The target is a (2Fe-2S) ferredoxin domain-containing protein, or possibly one domain of it.

Target sequence: MVIVEVCIGTDCHSKGAYELVRALKSLVKKNNLNDQVVIKGTFCVGHCTKAVSVKVDHDRIYSVEPEKAEEFFNECIKGNLELCRI

Starting nanobody, numbered sequentially along the chain: QVQLVESGGGVVQPGRSLRLSCAASGSGFSPAYEGWYRQAPGKQRELVASITIFEGRINYADSVKGRFTISRDNSKNTMYLQMNSLKPEDTAVYYCYAETYRRSGNTFYFTGDYWGQGTQVTVSS

Structure prediction before any mutation:
Amino acid sequence: MVIVEVCIGTDCHSKGAYELVRALKSLVKKNNLNDQVVIKGTFCVGHCTKAVSVKVDHDRIYSVEPEKAEEFFNECIKGNLELCRI
Amino acid sequence: QVQLVESGGGVVQPGRSLRLSCAASGSGFSPAYEGWYRQAPGKQRELVASITIFEGRINYADSVKGRFTISRDNSKNTMYLQMNSLKPEDTAVYYCYAETYRRSGNTFYFTGDYWGQGTQVTVSS
């Protein structure tokens, strides 16, 4: 079970956070991963100059631009987390 | 369990207005996202307007900007779509949609998504 937490609280880069949530949830559904991947929201972990903060499996925090949701999903969620380039 | 019921659809002349309502019933309705979608015959369902409660962010499709207004009455758990200056191209079945959440500490859990049954809007020249 991969747990993905998208920061939907407030910081200077929470803009588009819910759009990212919806994009990731749509990608999980399209890839038949609903049993393996859970998308959650969380309060911000604080990087005012970065894109949306996303924590995967209570481990790494990534900075994800909402328009690059599919790239992030394919590389960091669907693929092996050890191979994530972010 | 949550149920969404649309009302306010009908047949109107071009240039007139309608106001759609989406009433949520059931216990524990806490929407993270609410939206109005529409589907014209032979077309895919498309987003018309949406609102999130966390950022207060409102989005409109380009085709309705300046004419439609989404709003919410939290005391009644009701979302509205005010549709002004209606055009024949606005003819469609309009659906309301909500995604619910539950908060535990700092974490938001998305608990379900719900569609209404739809209400017909017909703009007849």

All structures and changes in binding described here come from computation, and none has been measured.

The first candidate, p.Arg103Phe/p.Phe108Leu, is predicted to be damaging relative to the starting nanobody. Both edits lie in the binder's CDR3 loop, where Arg103 rests against target Phe43, while Phe108 contacts target Ile8 and Gly41 and forms a backbone hydrogen bond with the latter. The edited binder cannot be placed reliably on the target, so neither edit can be singled out. The starting nanobody remains the parent sequence, the design on which further edits are made.

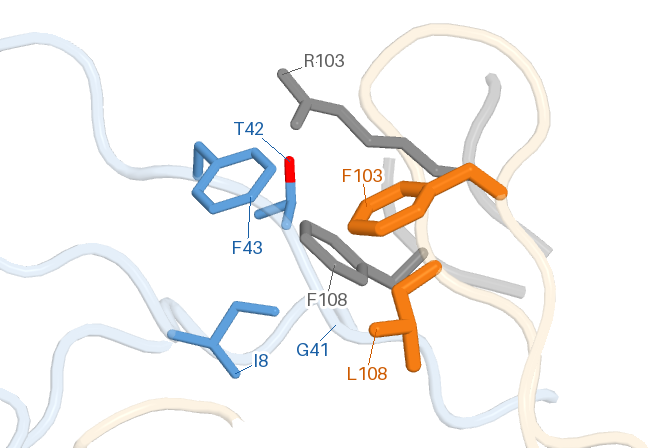
The p.Arg103Phe/p.Phe108Leu edits, with old side chains in gray, new ones in orange, and target Ile8, Gly41, Thr42 and Phe43 in blue. The close-ups each come from a single predicted structure, whose polar contacts are dashed; a bond that most other predictions lack is treated as absent in the text.

For p.Glu55Ser/p.Phe108Ile, the predicted effect is advantageous. In CDR2, Glu55 only grazes target Ser14, Lys15 and Gly16, whereas the smaller serine settles against target His13. Binder Ile108 preserves the phenylalanine's contacts, including the backbone hydrogen bond, and also reaches target Phe43. A closer fit at either site could account for the gain, and both edits enter the parent sequence.

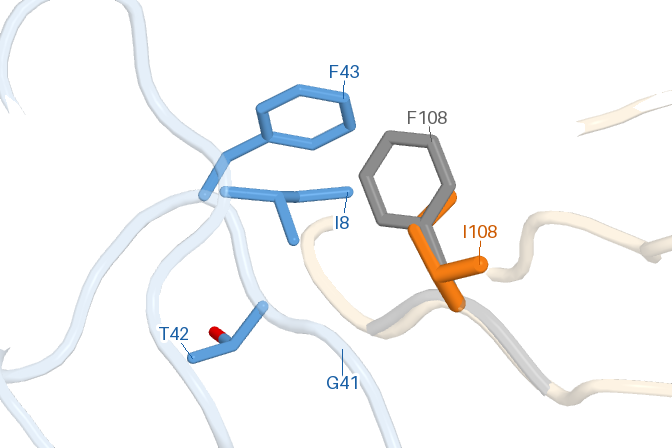
The p.Phe108Ile edit beside target Ile8, Gly41, Thr42 and Phe43.

The CDR3 pair p.Arg103Glu/p.Asn106Gly is predicted to be damaging. Binder Glu103 still lies against target Phe43, and Gly106 retains the backbone hydrogen bonds to target Thr42 and Phe43, but the asparagine's packing against that ring disappears. The lost packing, the flexibility of glycine or the charge reversal could each contribute. Neither edit is kept.

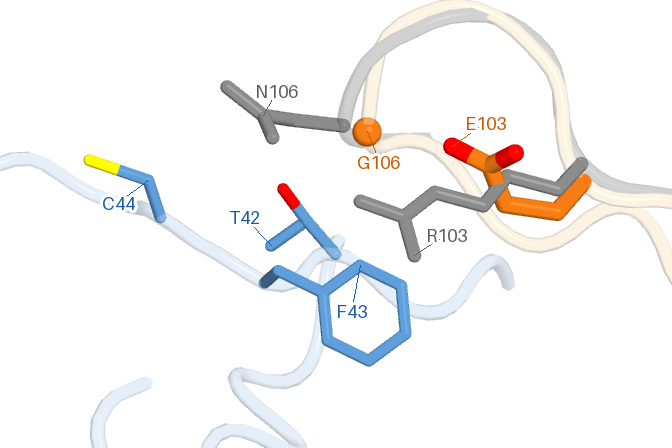
The p.Arg103Glu/p.Asn106Gly edits with target Thr42, Phe43 and Cys44.

Candidate p.Arg57Leu/p.Asn106Leu is predicted to be tolerated, with essentially no net change. In CDR2, Arg57 forms a salt bridge with target Glu19 and hydrogen bonds to the backbone of target His13 and Ser14; leucine merely brushes target Gly16, and binder Ser55 loses its packing as well. In CDR3, Leu106 reproduces the asparagine's contacts. Leucine may suit target Phe43 well enough to offset the losses, or the arginine's bonds may be worth little. The parent sequence stays as it is.

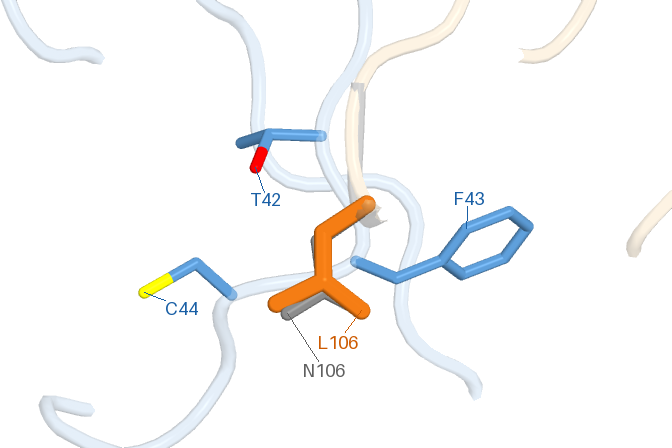
The p.Asn106Leu edit near target Thr42, Phe43 and Cys44.

With p.Pro31Ile/p.Ile108Phe, the prediction is a damaging change. Binder position 31, in CDR1, makes no lasting target contact as either residue. The restored Phe108 touches target Ile8, Gly41 and Phe43 just as isoleucine does, although binder Arg57 loses its hydrogen bond to target Ser14. The result is compatible with a preference for isoleucine at 108, but the contacts explain little and the edits are not separated. Both are dropped.

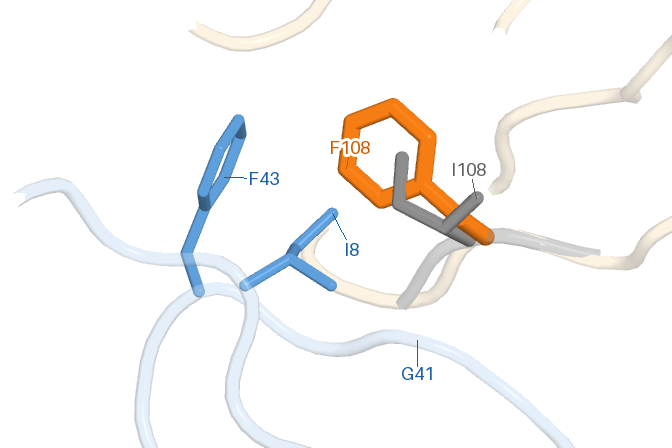
The p.Ile108Phe edit among target Ile8, Gly41 and Phe43.

The single CDR2 edit p.Phe54Tyr is predicted to be damaging. Binder Phe54 sits against target Ile8 and Phe43. Tyrosine keeps both contacts and adds target Tyr18, while neighbouring binder Ser55 no longer packs against target His13. The added hydroxyl may be poorly accommodated in this largely nonpolar patch, or may shift the loop. The parent sequence retains phenylalanine.

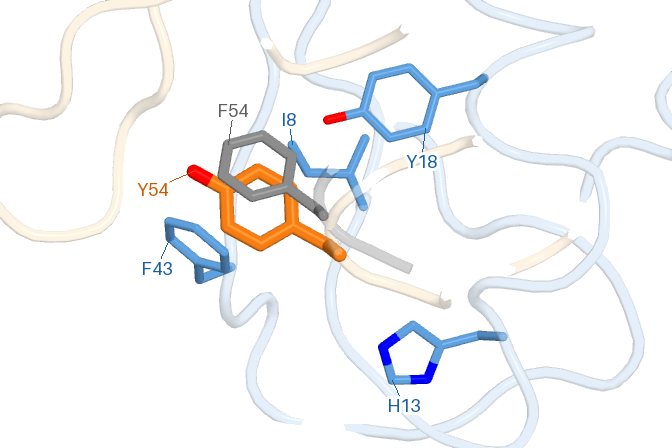
The p.Phe54Tyr edit with target Ile8, His13, Tyr18 and Phe43.

Combining p.Tyr33Asp/p.Asn59Lys is predicted to be damaging. In the parent sequence, Tyr33 of CDR1 leans on target Arg22 and Asn59 of CDR2 hydrogen-bonds to target Glu19. The new charges look complementary to these helix residues, yet no dependable model of the complex emerges. Charge matching may be unable to replace the shape of the original side chains, and the pair is discarded.

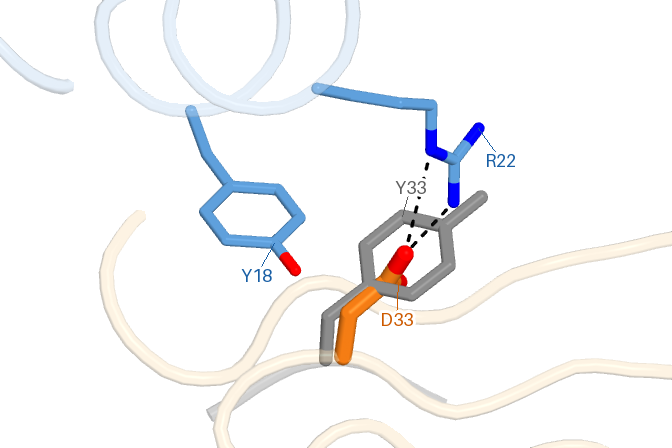
The p.Tyr33Asp edit next to target Tyr18 and Arg22.

Candidate p.Thr52Ile/p.Arg103Val is predicted to be advantageous. In CDR2, Ile52 extends the threonine's contact with target Tyr18 to include Glu19, and in CDR3 Val103 takes over the contact with target Phe43. Binder Asn106 gains a hydrogen bond to target Thr42, while those from binder Arg57 to target Ser14 and binder Asn59 to target Glu19 are lost. Both edits put a branched, nonpolar side chain against an aromatic ring, which plausibly outweighs those losses. Both are carried forward.

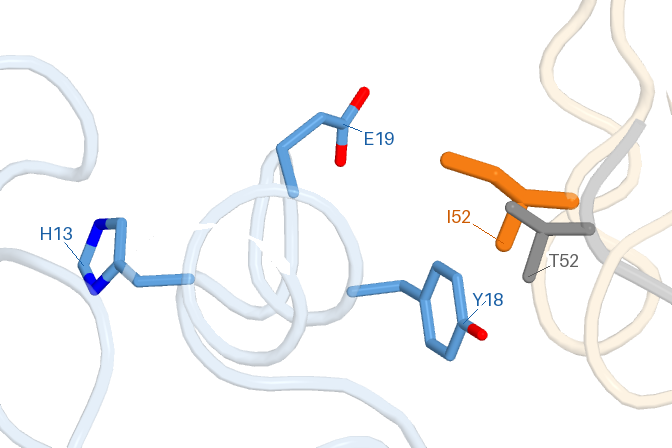
The p.Thr52Ile edit alongside target His13, Tyr18 and Glu19.

The edits p.Val103Asn/p.Thr107Tyr are predicted to be severely damaging. Before the change, binder Val103 contacts target Phe43 and binder Thr107 lies along Lys40 of a target strand; afterwards, the binding arrangement is uncertain. A polar amide may suit the aromatic contact poorly, or tyrosine may be too bulky beside the strand. The parent sequence is unchanged.

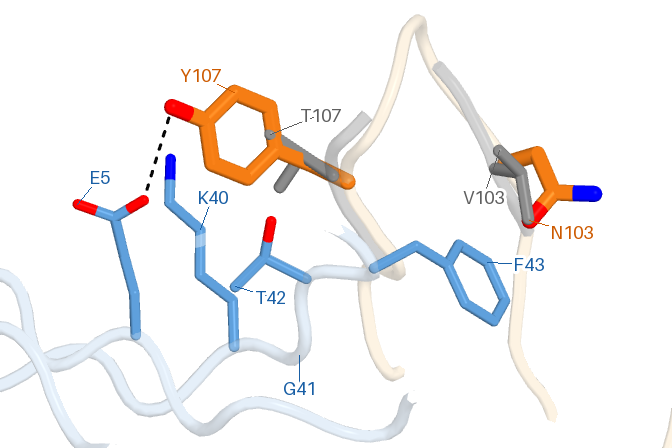
The p.Val103Asn/p.Thr107Tyr edits with target Glu5, Lys40, Gly41, Thr42 and Phe43.

For p.Thr107Asp/p.Phe110Ala, a strongly damaging effect is predicted. Binder Phe110, in CDR3, spans Tyr18 and Val21 of the target helix and Lys40 of the target strand, a reach that alanine cannot match. Aspartate at binder position 107 could in principle pair with that lysine, but there is no reliable structure to show it. Loss of the ring is a likely cause, though not an isolated one, and neither edit is adopted.

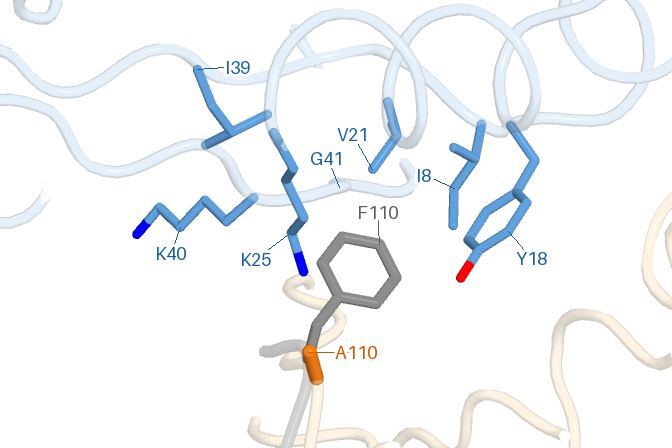
The p.Phe110Ala edit amid target Ile8, Tyr18, Val21, Lys25, Ile39, Lys40 and Gly41.

On its own, p.Ile108Gln is predicted to be severely damaging. Binder Ile108 nestles among target Ile8, Gly41, Thr42 and Phe43, with its backbone bonded to Gly41. The glutamine variant has no trustworthy placement on the target. Burying an amide in this mostly nonpolar site probably costs hydrogen bonds to water without replacing them. Isoleucine stays.

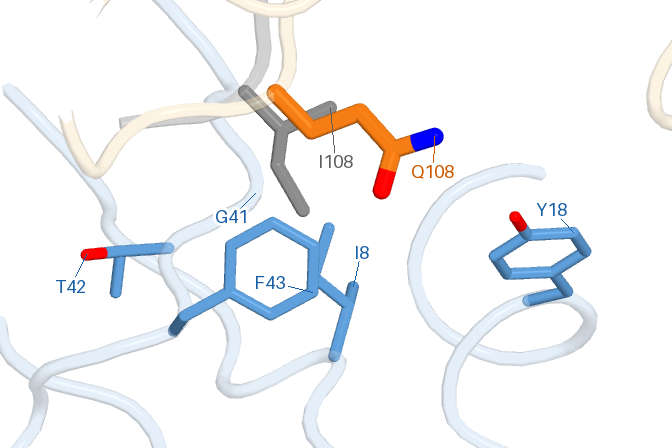
The p.Ile108Gln edit with target Ile8, Tyr18, Gly41, Thr42 and Phe43.

The pair p.Pro31Ile/p.Thr100Val is predicted to be advantageous. Neither position 31 in CDR1 nor position 100 in CDR3 touches the target consistently, before or after, so the contacts do not explain the gain. An indirect effect on loop shape is possible, since removing proline frees the backbone and valine replaces a hydroxyl with a methyl group. Both edits join the parent sequence.

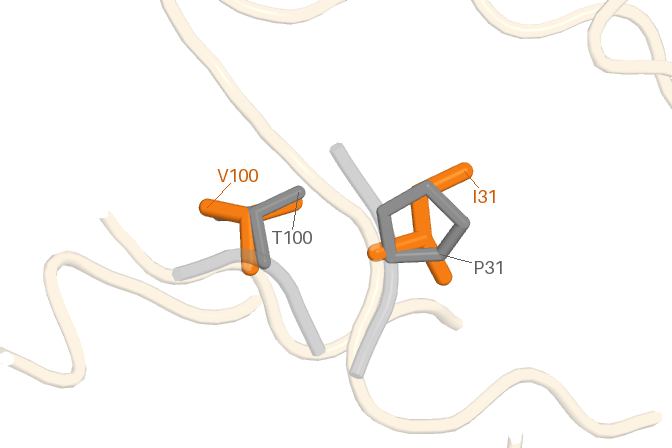
The p.Pro31Ile/p.Thr100Val edits, with no target residue near enough to be drawn.

Candidate p.Tyr97Trp/p.Phe110Arg is predicted to be highly damaging. At the base of CDR3, Tyr97 packs against and hydrogen-bonds to target Arg22, while binder Phe110 covers target Tyr18, Val21 and Lys40. The edited complex cannot be modelled with confidence. Arginine would bring positive charge into a hydrophobic site flanked by target lysines, and tryptophan adds bulk while removing the hydroxyl, so either could be responsible. Both are set aside.

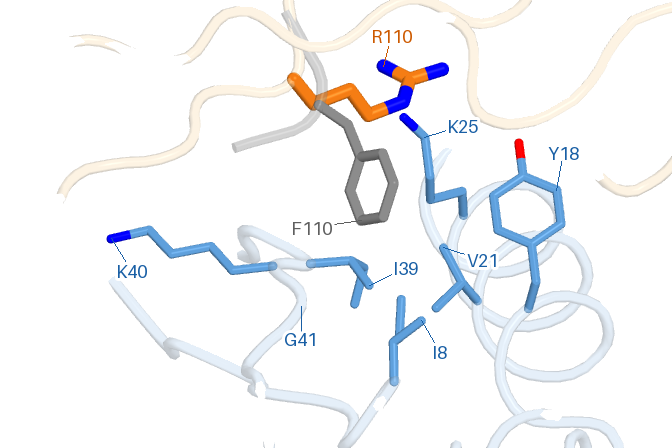
The p.Phe110Arg edit, overlaid on the pose of the parent sequence, with target Ile8, Tyr18, Val21, Lys25, Ile39, Lys40 and Gly41.

With p.Ile52Leu/p.Glu99Met, the predicted effect is severely damaging. Glu99 in CDR3 hydrogen-bonds to target Tyr18 and forms salt bridges with target Arg22 and Lys25, a role that uncharged methionine cannot fill. Leucine also alters the branching where binder Ile52 meets target Tyr18 and Glu19. Without a credible bound structure, loss of the carboxylate remains only a plausible explanation. The parent sequence is retained.

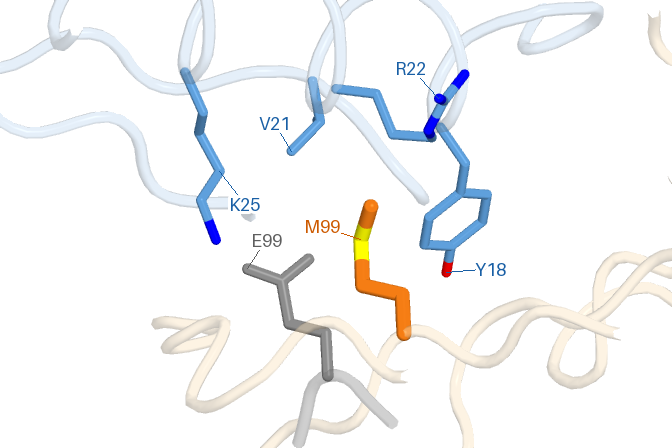
The p.Glu99Met edit facing target Tyr18, Val21, Arg22 and Lys25.

In CDR3, p.Thr107Val/p.Tyr109Arg is predicted to be damaging. Both original residues press against target Lys40. Binder Val107 only skims target Lys40 and Gly41, and Arg109 finds no stable contact, perhaps because the lysine repels it. New packing between binder Ile108 and target Thr42 apparently does not compensate, and the edits are not kept.

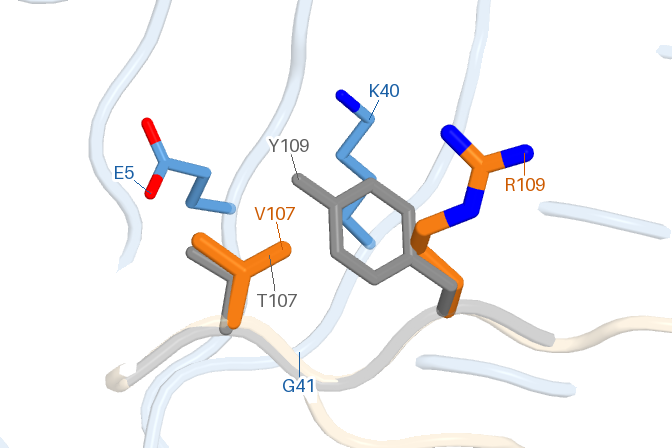
The p.Thr107Val/p.Tyr109Arg edits near target Glu5, Lys40 and Gly41.

For p.Arg57Tyr/p.Tyr109Phe, the prediction is a damaging effect. Binder Tyr57 replaces the salt bridge to target Glu19 with a glancing contact, while Phe109 still rests on target Lys40. The salt bridge is the visible loss, but its removal is tolerated in p.Arg57Leu/p.Asn106Leu, so the bulk of Tyr57 or the missing hydroxyl at 109 may also matter. Neither edit goes forward.

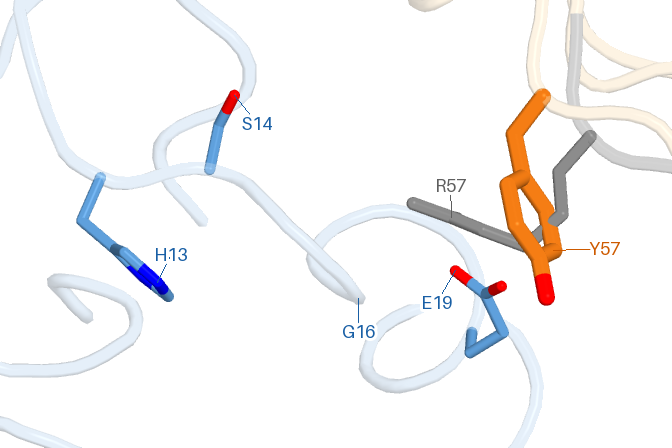
The p.Arg57Tyr edit with target His13, Ser14, Gly16 and Glu19.

Shortening two side chains through p.Ile52Val/p.Ile108Val is predicted to be damaging. Binder Val52 still touches target Tyr18 but no longer reaches Glu19. Binder Val108 keeps the isoleucine's contacts, and binder Phe54 gains a backbone hydrogen bond to target His13. The smaller residues probably fill one or both sites less completely, and the parent sequence keeps its isoleucines.

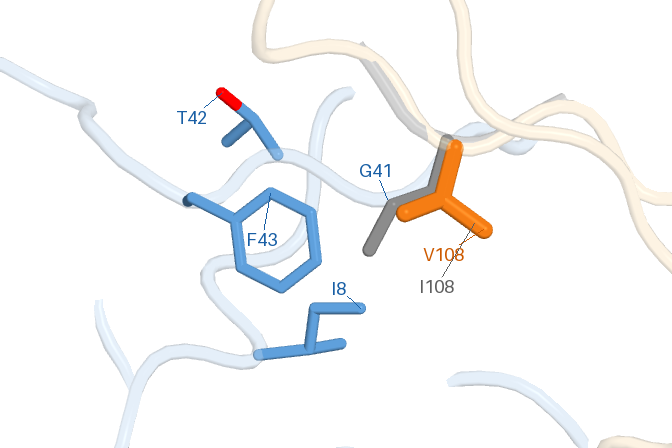
The p.Ile108Val edit beside target Ile8, Gly41, Thr42 and Phe43.

The single CDR3 edit p.Asp113Asn is predicted to be advantageous. It removes a negative charge at a position with no persistent target contact in either form. Elsewhere, binder Phe110 gains packing against target Ile39 and Gly41, and binder Glu99 against target Arg22. Glu99 also loses its salt bridge to target Lys25, and binder Tyr97 its hydrogen bond to target Arg22. The benefit appears indirect, perhaps through a reseating of CDR3, and the edit is kept.

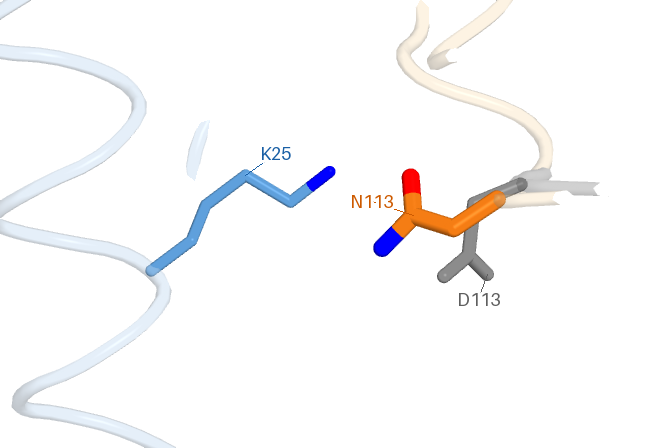
The p.Asp113Asn edit with target Lys25.

The best design overall carries p.Pro31Ile/p.Thr52Ile/p.Glu55Ser/p.Thr100Val/p.Arg103Val/p.Phe108Ile/p.Asp113Asn. Together these edits are predicted to be strongly advantageous relative to the starting nanobody, and the interface is modelled with confidence.

Final sequence: QVQLVESGGGVVQPGRSLRLSCAASGSGFSIAYEGWYRQAPGKQRELVASIIIFSGRINYADSVKGRFTISRDNSKNTMYLQMNSLKPEDTAVYYCYAEVYRVSGNTIYFTGNYWGQGTQVTVSS

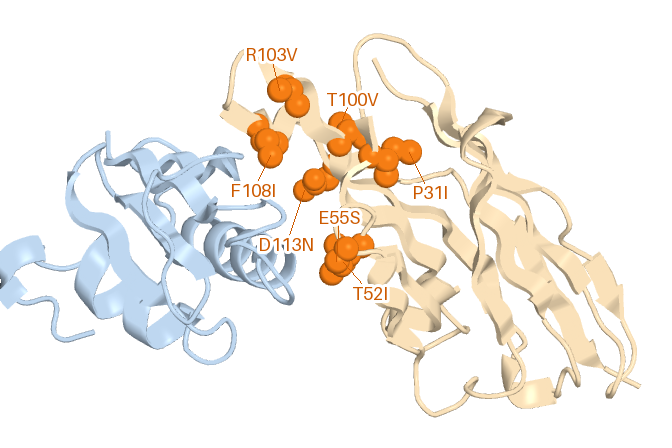
The whole final complex, with the target in pale blue, the binder in pale orange and side chains that differ from the start as orange spheres.

The predictions favor a binder whose CDR3 runs along target residues Lys40 to Phe43, held by backbone hydrogen bonds from binder positions 106 and 108. Nonpolar side chains complete this surface: isoleucine at 108 against target Ile8 and Phe43, valine at 103 on the same ring, and phenylalanine at 110 between the target's strand and helix. Binder Thr107 and Tyr109 are the preferred partners for target Lys40.

At the target helix, the favored design surrounds Tyr18 with binder Ala32, Tyr33, Ile52 and Phe54, and pairs binder Glu99 with target Arg22. The salt bridge from binder Arg57 to target Glu19 is retained, though less clearly needed. Binder positions 31, 100 and 113 suggest that loop residues outside the contact surface also deserve attention.

The clearest things to avoid, each tested alone, are glutamine at binder position 108 and tyrosine at 54, both of which add polarity near target Ile8 and Phe43. Paired edits argue more tentatively against a small or charged residue at 110, loss of the acid at 99 or the ring at 33, glycine at 106, positive charge at 109, and shorter side chains at 52 and 108.